# A nanobody against 6-carboxy-5,6,7,8-tetrahydropterin synthase

The nanobody covers a patch of loops and short strand segments on 6-carboxy-5,6,7,8-tetrahydropterin synthase from Zetaproteobacteria. This surface mixes histidines and asparagines with a leucine, an arginine and several small residues. Nothing here has been measured: all structures and outcomes are computed predictions.

Target sequence: MAIFELSIQTHFSAAHSLRDYPGDCARLHGHNWHVRLYVECEELDEIGLGIDYKIMKNELKAALEPWDHYNLNDVPPFDSINPSSENVARELYREMSRRLDDERIRVSRVEISETCTAKVTYRP

Starting nanobody: EVQLVESGGGLVQPGGSLRLSCAASGRIDSNFILGWFRQAPGQEREFVALIFWAGGGTDYSDSAKGRFTISRDNAKNTVYLQMNSLKPEDTGVYFCAARDLDYEDEMYWGQGTQVTVSS

Predicted starting complex, target first:
Amino acid sequence: MAIFELSIQTHFSAAHSLRDYPGDCARLHGHNWHVRLYVECEELDEIGLGIDYKIMKNELKAALEPWDHYNLNDVPPFDSINPSSENVARELYREMSRRLDDERIRVSRVEISETCTAKVTYRP
Amino acid sequence: EVQLVESGGGLVQPGGSLRLSCAASGRIDSNFILGWFRQAPGQEREFVALIFWAGGGTDYSDSAKGRFTISRDNAKNTVYLQMNSLKPEDTGVYFCAARDLDYEDEMYWGQGTQVTVSS
């Protein structure tokens, strides 16, 4: 049985600090956060698509909009949990699953990186 | 290339206020964050406040929260630091800083402006 996995990427800019972790006090703590969203399905629709990538992109950008150009520590749920890459990835996964999942389509994983050399992947 | 010039430092009594300005030259766009650091004699430079050039994001050090306010005027390419309830511990050279988030390793620094809080 074949599985199609579609992905798109984008980015947002945000500051964050981790409560109870000493940071680098000599740097302005903001990043361009790179995001890749993965969606899977076993069946294509009537025109042969898994999901319209424009829909994926628009929904991802909408989910990121409250975070973009803000201090994540001031944006729920990160006003109560540390905005680590792991927590950001998990929260984005949950939001995208809420927006996109149906009986045929499932968000499979989310990748987030703050730097070009390190990333976190969240999958349930 | 970004150049930063601070002004507004001076001598003030404890409990007083100062407003620092940082005029930027060159193009500043939505990929920038700007901020203020300070350095007391014999100490390392420490973070005071930051602001995104676009959007509403700010952050403050613990010592600045509740007393200092960072703001910007995009039309004038200027960032401000309003400092209230000043204490002798706030004495130092205040530096404006900027970072283009697209270029992770680059920080731009101003020359600094002296703030002295003394009776």

Numbering runs sequentially along each chain and follows no antibody scheme. Every replacement is in the binder, and each design is built on and compared with the template, the best design so far.

## Design 1: G to N at position 57, L to F at 101, D to N at 102

This design is predicted to bind far more weakly than the template. In the template, binder G57 makes a backbone hydrogen bond with target H69, binder L101 rests against target G30 and H31, and binder D102 hydrogen-bonds to target N32. The new binder cannot be placed reliably, and no single replacement can be blamed.

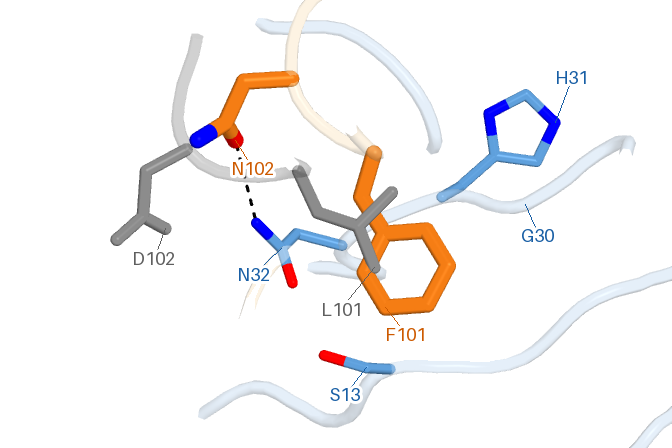
L to F at 101 and D to N at 102, with old side chains gray, new ones orange, and target S13, G30, H31 and N32 blue. Here and below, any dashes link polar atoms that lie close in one sampled model; the description keeps to bonds found in a majority of the models.

## Design 2: F to Y at position 32, R to S at 99, M to Q at 107

Predicted binding is on par with the template, which stays. Binder position 99 loses its hydrogen bonds to the backbone of target L28 and G30, while binder Q107 gains bonds to the backbone of target A26 and L28. Position 32 makes no lasting contact either way. The gains and losses may cancel.

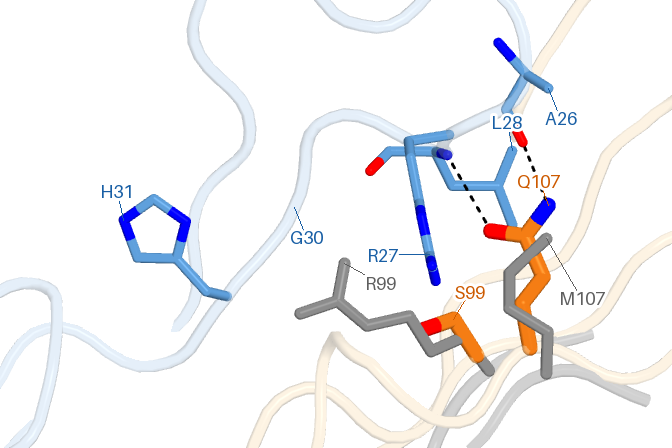
M to Q at 107 and R to S at 99, beside target A26, R27, L28 and G30.

## Design 3: G to T at position 55

Predicted binding moves downward, and the template stays. Binder G55 only grazes target H69, and the threonine version has no reliable placement. This CDR2 turn may need glycine's backbone freedom or lack room for a branched side chain.

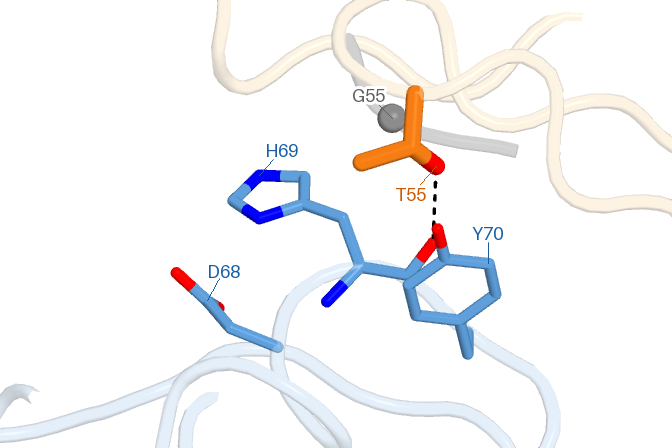
G to T at 55, near target D68, H69 and Y70.

## Design 4: I to L at position 33

With this replacement, modelled binding is better, and the design becomes the template. Binder I33 in CDR1 lies against target L28; leucine keeps that contact and also reaches target G30. Moving the branch one carbon outward probably fits this loop better. Binder E104 also gains contact with target T115.

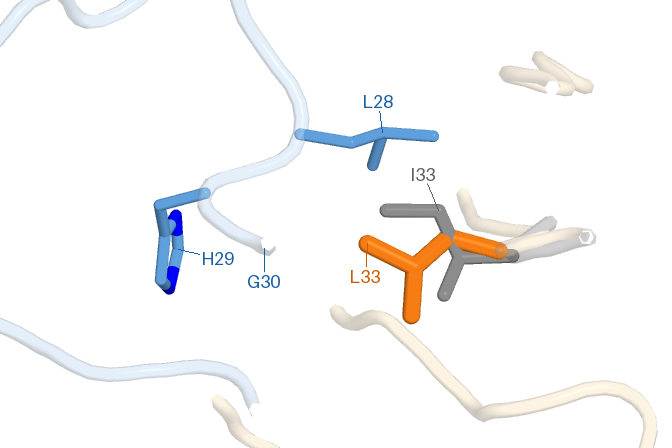
I to L at 33, with target L28, H29 and G30.

## Design 5: R to Q at position 99

The replacement is predicted to be neutral and is not kept. Binder R99 in CDR3 hydrogen-bonds to the backbone of target L28 and G30, but sits near the like charge of target R27. Glutamine only brushes these residues. Relief from repulsion may offset the lost bonds.

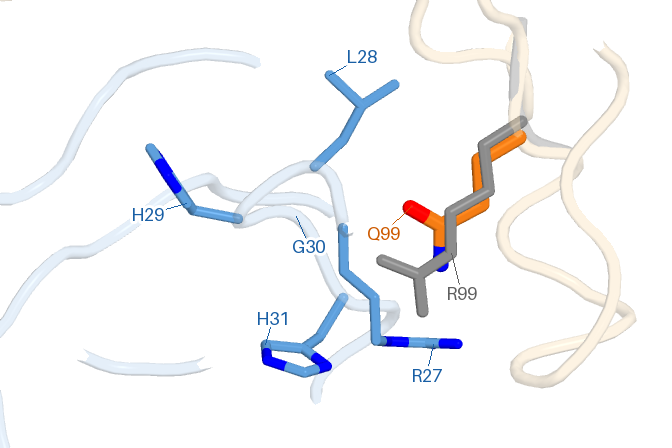
R to Q at 99, beside target R27 through H31.

## Design 6: R to S at position 99, M to Y at 107

Predicted affinity goes down, so neither is kept. Binder S99 gives up arginine's hydrogen bonds, while binder Y107 stays against target R27 and bonds to the backbone of target L28. Binder F47, L50 and D59 lose contact with target H29. Tyrosine may not compensate for so short a residue at 99, but the two effects are not separated.

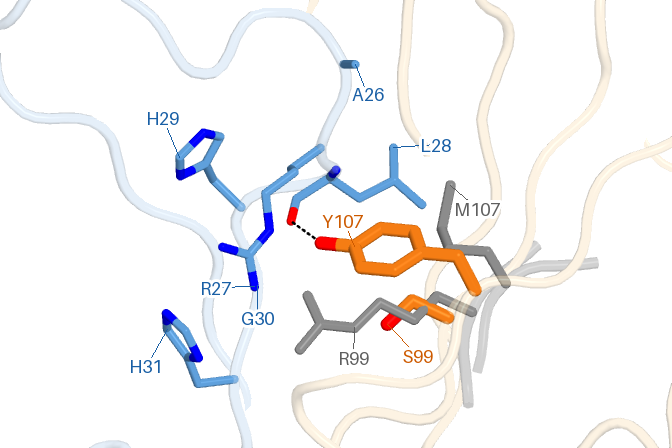
R to S at 99 and M to Y at 107, along target A26 through H31.

## Design 7: L to F at position 34

This design is expected to bind as strongly as the template, which stays. Either side chain at this CDR1 position scarcely reaches target L28. A salt bridge appears between binder D105 and target R27 without evident benefit.

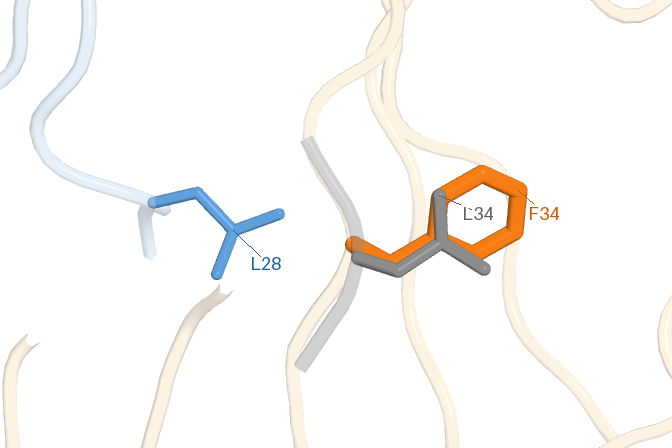
L to F at 34, with target L28.

## Design 8: D to S at position 59, R to Q at 99

The binder is predicted to be tighter, and both replacements carry forward. Binder D59 in CDR2 hydrogen-bonds to target H29 and N71; serine bonds to target N71 and D74. Binder Q99 bonds to the backbone of target G30.

Since Q99 alone is neutral on the same template, the gain points to S59, alone or together with Q99. A small neutral hydroxyl plausibly suits the neighborhood of target D74 better than another negative charge.

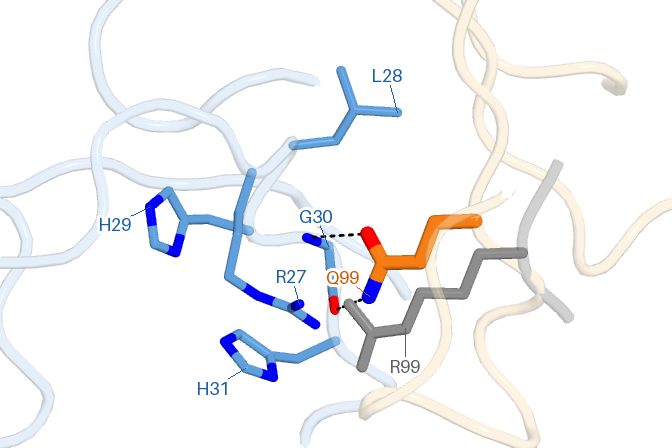
R to Q at 99, with target R27 through H31.

## Design 9: F to L at position 52, S to R at 59

Predicted binding moves sharply downward, and the template stays. Binder F52 lies across target A14, A15, H69 and Y70, and binder S59 bonds to target N71 and D74. With both replaced, no dependable complex emerges. Losing the ring and crowding position 59 could each contribute.

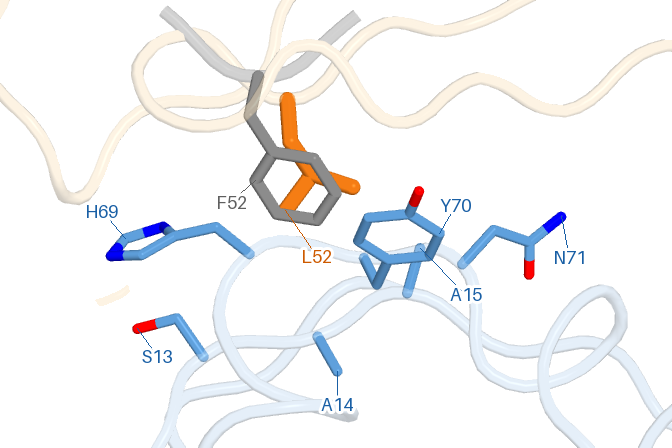
F to L at 52, among target S13 through A15 and H69 through N71.

## Design 10: T to P at position 58, Y to D at 103

Under these replacements, computed binding is better, and both enter the template. Binder position 58 only skims target D74 before and after, and position 103 has no persistent contact. Nearby, binder A54 and G57 gain backbone hydrogen bonds to target H69, and binder F52 reaches target S13. Proline may steady CDR2, though a contribution from binder D103 cannot be excluded.

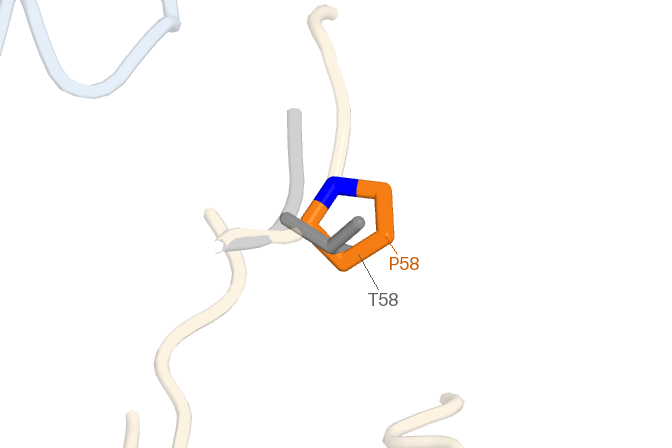
T to P at 58, with no target residue close enough to draw.

## Design 11: L to F at position 34

Introduced into this template, the replacement is a neutral change for predicted binding and is not kept. Both side chains remain at the fringe of target L28. New contacts from binder L50 to target N71 and binder L101 to target N32 bring no clear advantage.

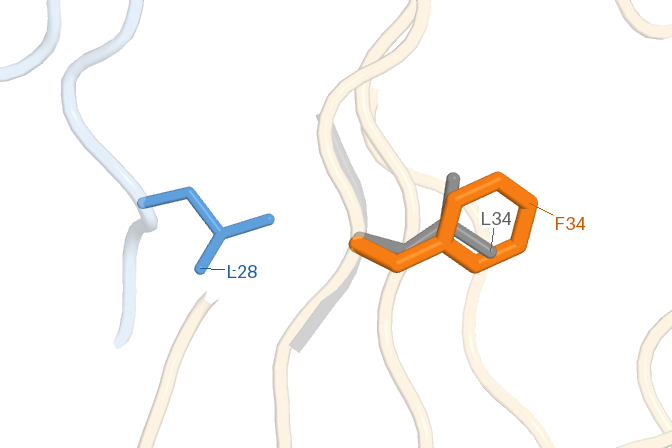
L to F at 34, near target L28.

## Design 12: N to G at position 31, L to F at 34, M to Q at 107

Predicted affinity goes up, and all three carry forward. Binder Q107 keeps methionine's packing against target R27 and L28 and adds a hydrogen bond to the latter's backbone. Binder position 31 loses a marginal contact with target N32, and position 34 stays peripheral.

In the binder framework, R45 and F47 gain hydrogen bonds to the backbone of target A26 and C25, respectively. Better pairing with this loop may explain the gain, but no single replacement can be credited.

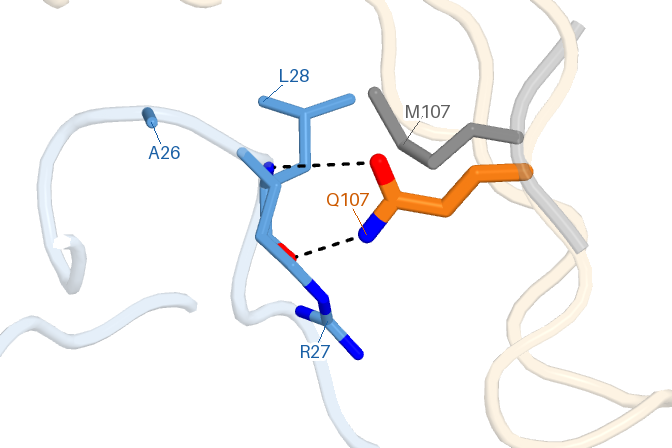
M to Q at 107, beside target A26, R27 and L28.

## Design 13: G to L at position 35, G to A at 56

This design is predicted to bind far more weakly and is dropped. Neither position has much target contact before or after. However, binder L33 and F37 lose target L28, which meets binder F47 and L50 instead. Bulk at 35 may displace that leucine, or alanine may strain CDR2.

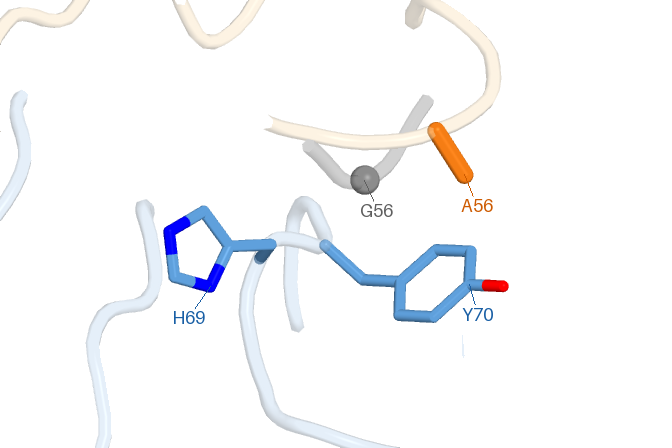
G to A at 56, near target H69 and Y70.

## Design 14: F to Y at position 34, L to R at 50

The binder is predicted to be much looser, and the template stays. Binder L50 rests on target N71, whereas arginine reaches target A15 and the backbone of target L28. Position 34 remains marginal. The framework's bonds to target C25 and A26 disappear, suggesting that the long, charged side chain shifts the interface, although tyrosine may share responsibility.

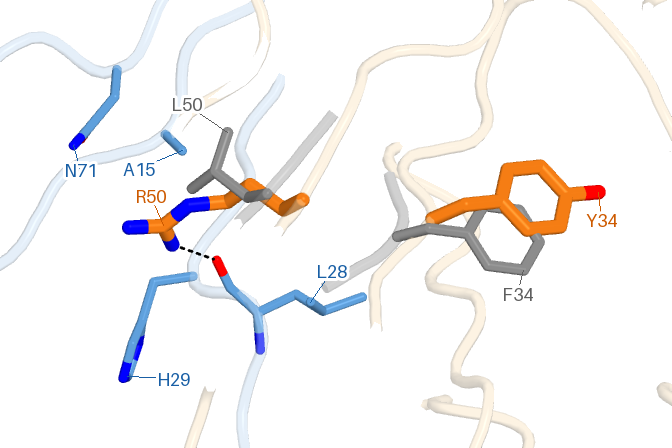
L to R at 50 and F to Y at 34, with target A15, L28, H29 and N71.

## Design 15: Q to Y at position 107

Predicted binding shows no clear shift, so glutamine stays. Both residues lie against target R27 and L28 and hydrogen-bond to the latter's backbone. In this setting, tyrosine appears able to do glutamine's job.

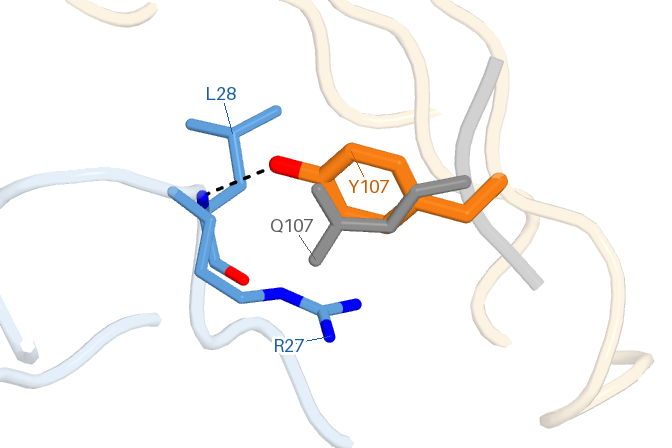
Q to Y at 107, beside target R27 and L28.

## Design 16: F to L at position 52

With leucine here, modelled binding is worse, and phenylalanine stays. Leucine retains target S13, H69 and Y70 but loses target A14 and A15. The backbone bonds from binder A54 and G57 to target H69 also vanish. The broad ring probably bridges the target's strand and loop while positioning CDR2.

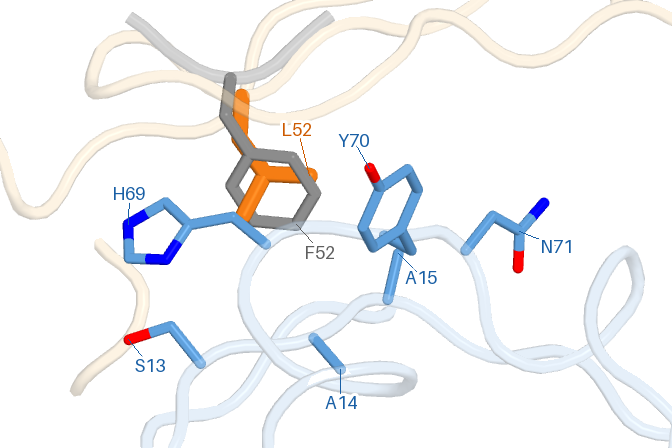
F to L at 52, with target S13 through A15 and H69 through N71.

## The resulting nanobody

Design 12 is the best overall and is predicted to bind far better than the start. It carries G31, L33, F34, P58, S59, Q99, D103 and Q107.

Final sequence: EVQLVESGGGLVQPGGSLRLSCAASGRIDSGFLFGWFRQAPGQEREFVALIFWAGGGPSYSDSAKGRFTISRDNAKNTVYLQMNSLKPEDTGVYFCAAQDLDDEDEQYWGQGTQVTVSS

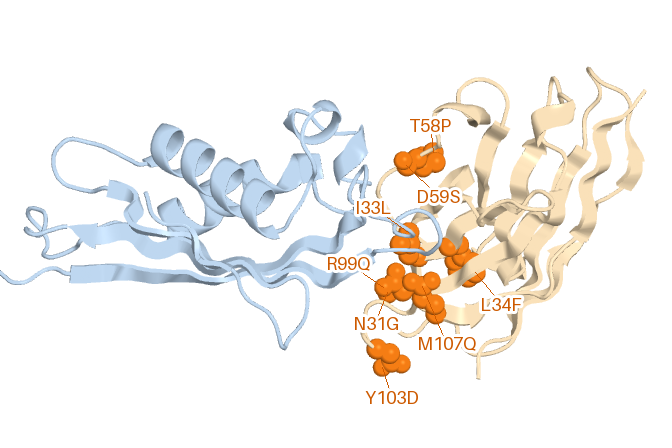
The final complex, with the target pale blue, the binder pale orange and side chains that differ from the start as orange spheres.

## What this target wants

The predictions favor a binder that holds two target loops. Around target C25 through G30, they favor hydrophobic packing from binder L33 and F37, with hydrogen bonds to the target backbone from binder R45, F47, Q99 and Q107. Arginine at 99 and tyrosine at 107 each match glutamine where compared directly. Binder L101 and D102 extend the interface to target H31 and N32.

Around target H69 through D74, they favor an aromatic ring at binder position 52, a small neutral hydrogen-bonding residue at 59, and a CDR2 backbone that can pair with target H69.

They disfavor threonine at binder position 55 and leucine at 52. On the evidence of combined replacements only, they also argue against enlarging the glycines at 35, 56 and 57, placing arginine at 50 or 59, and pairing serine at 99 with tyrosine at 107.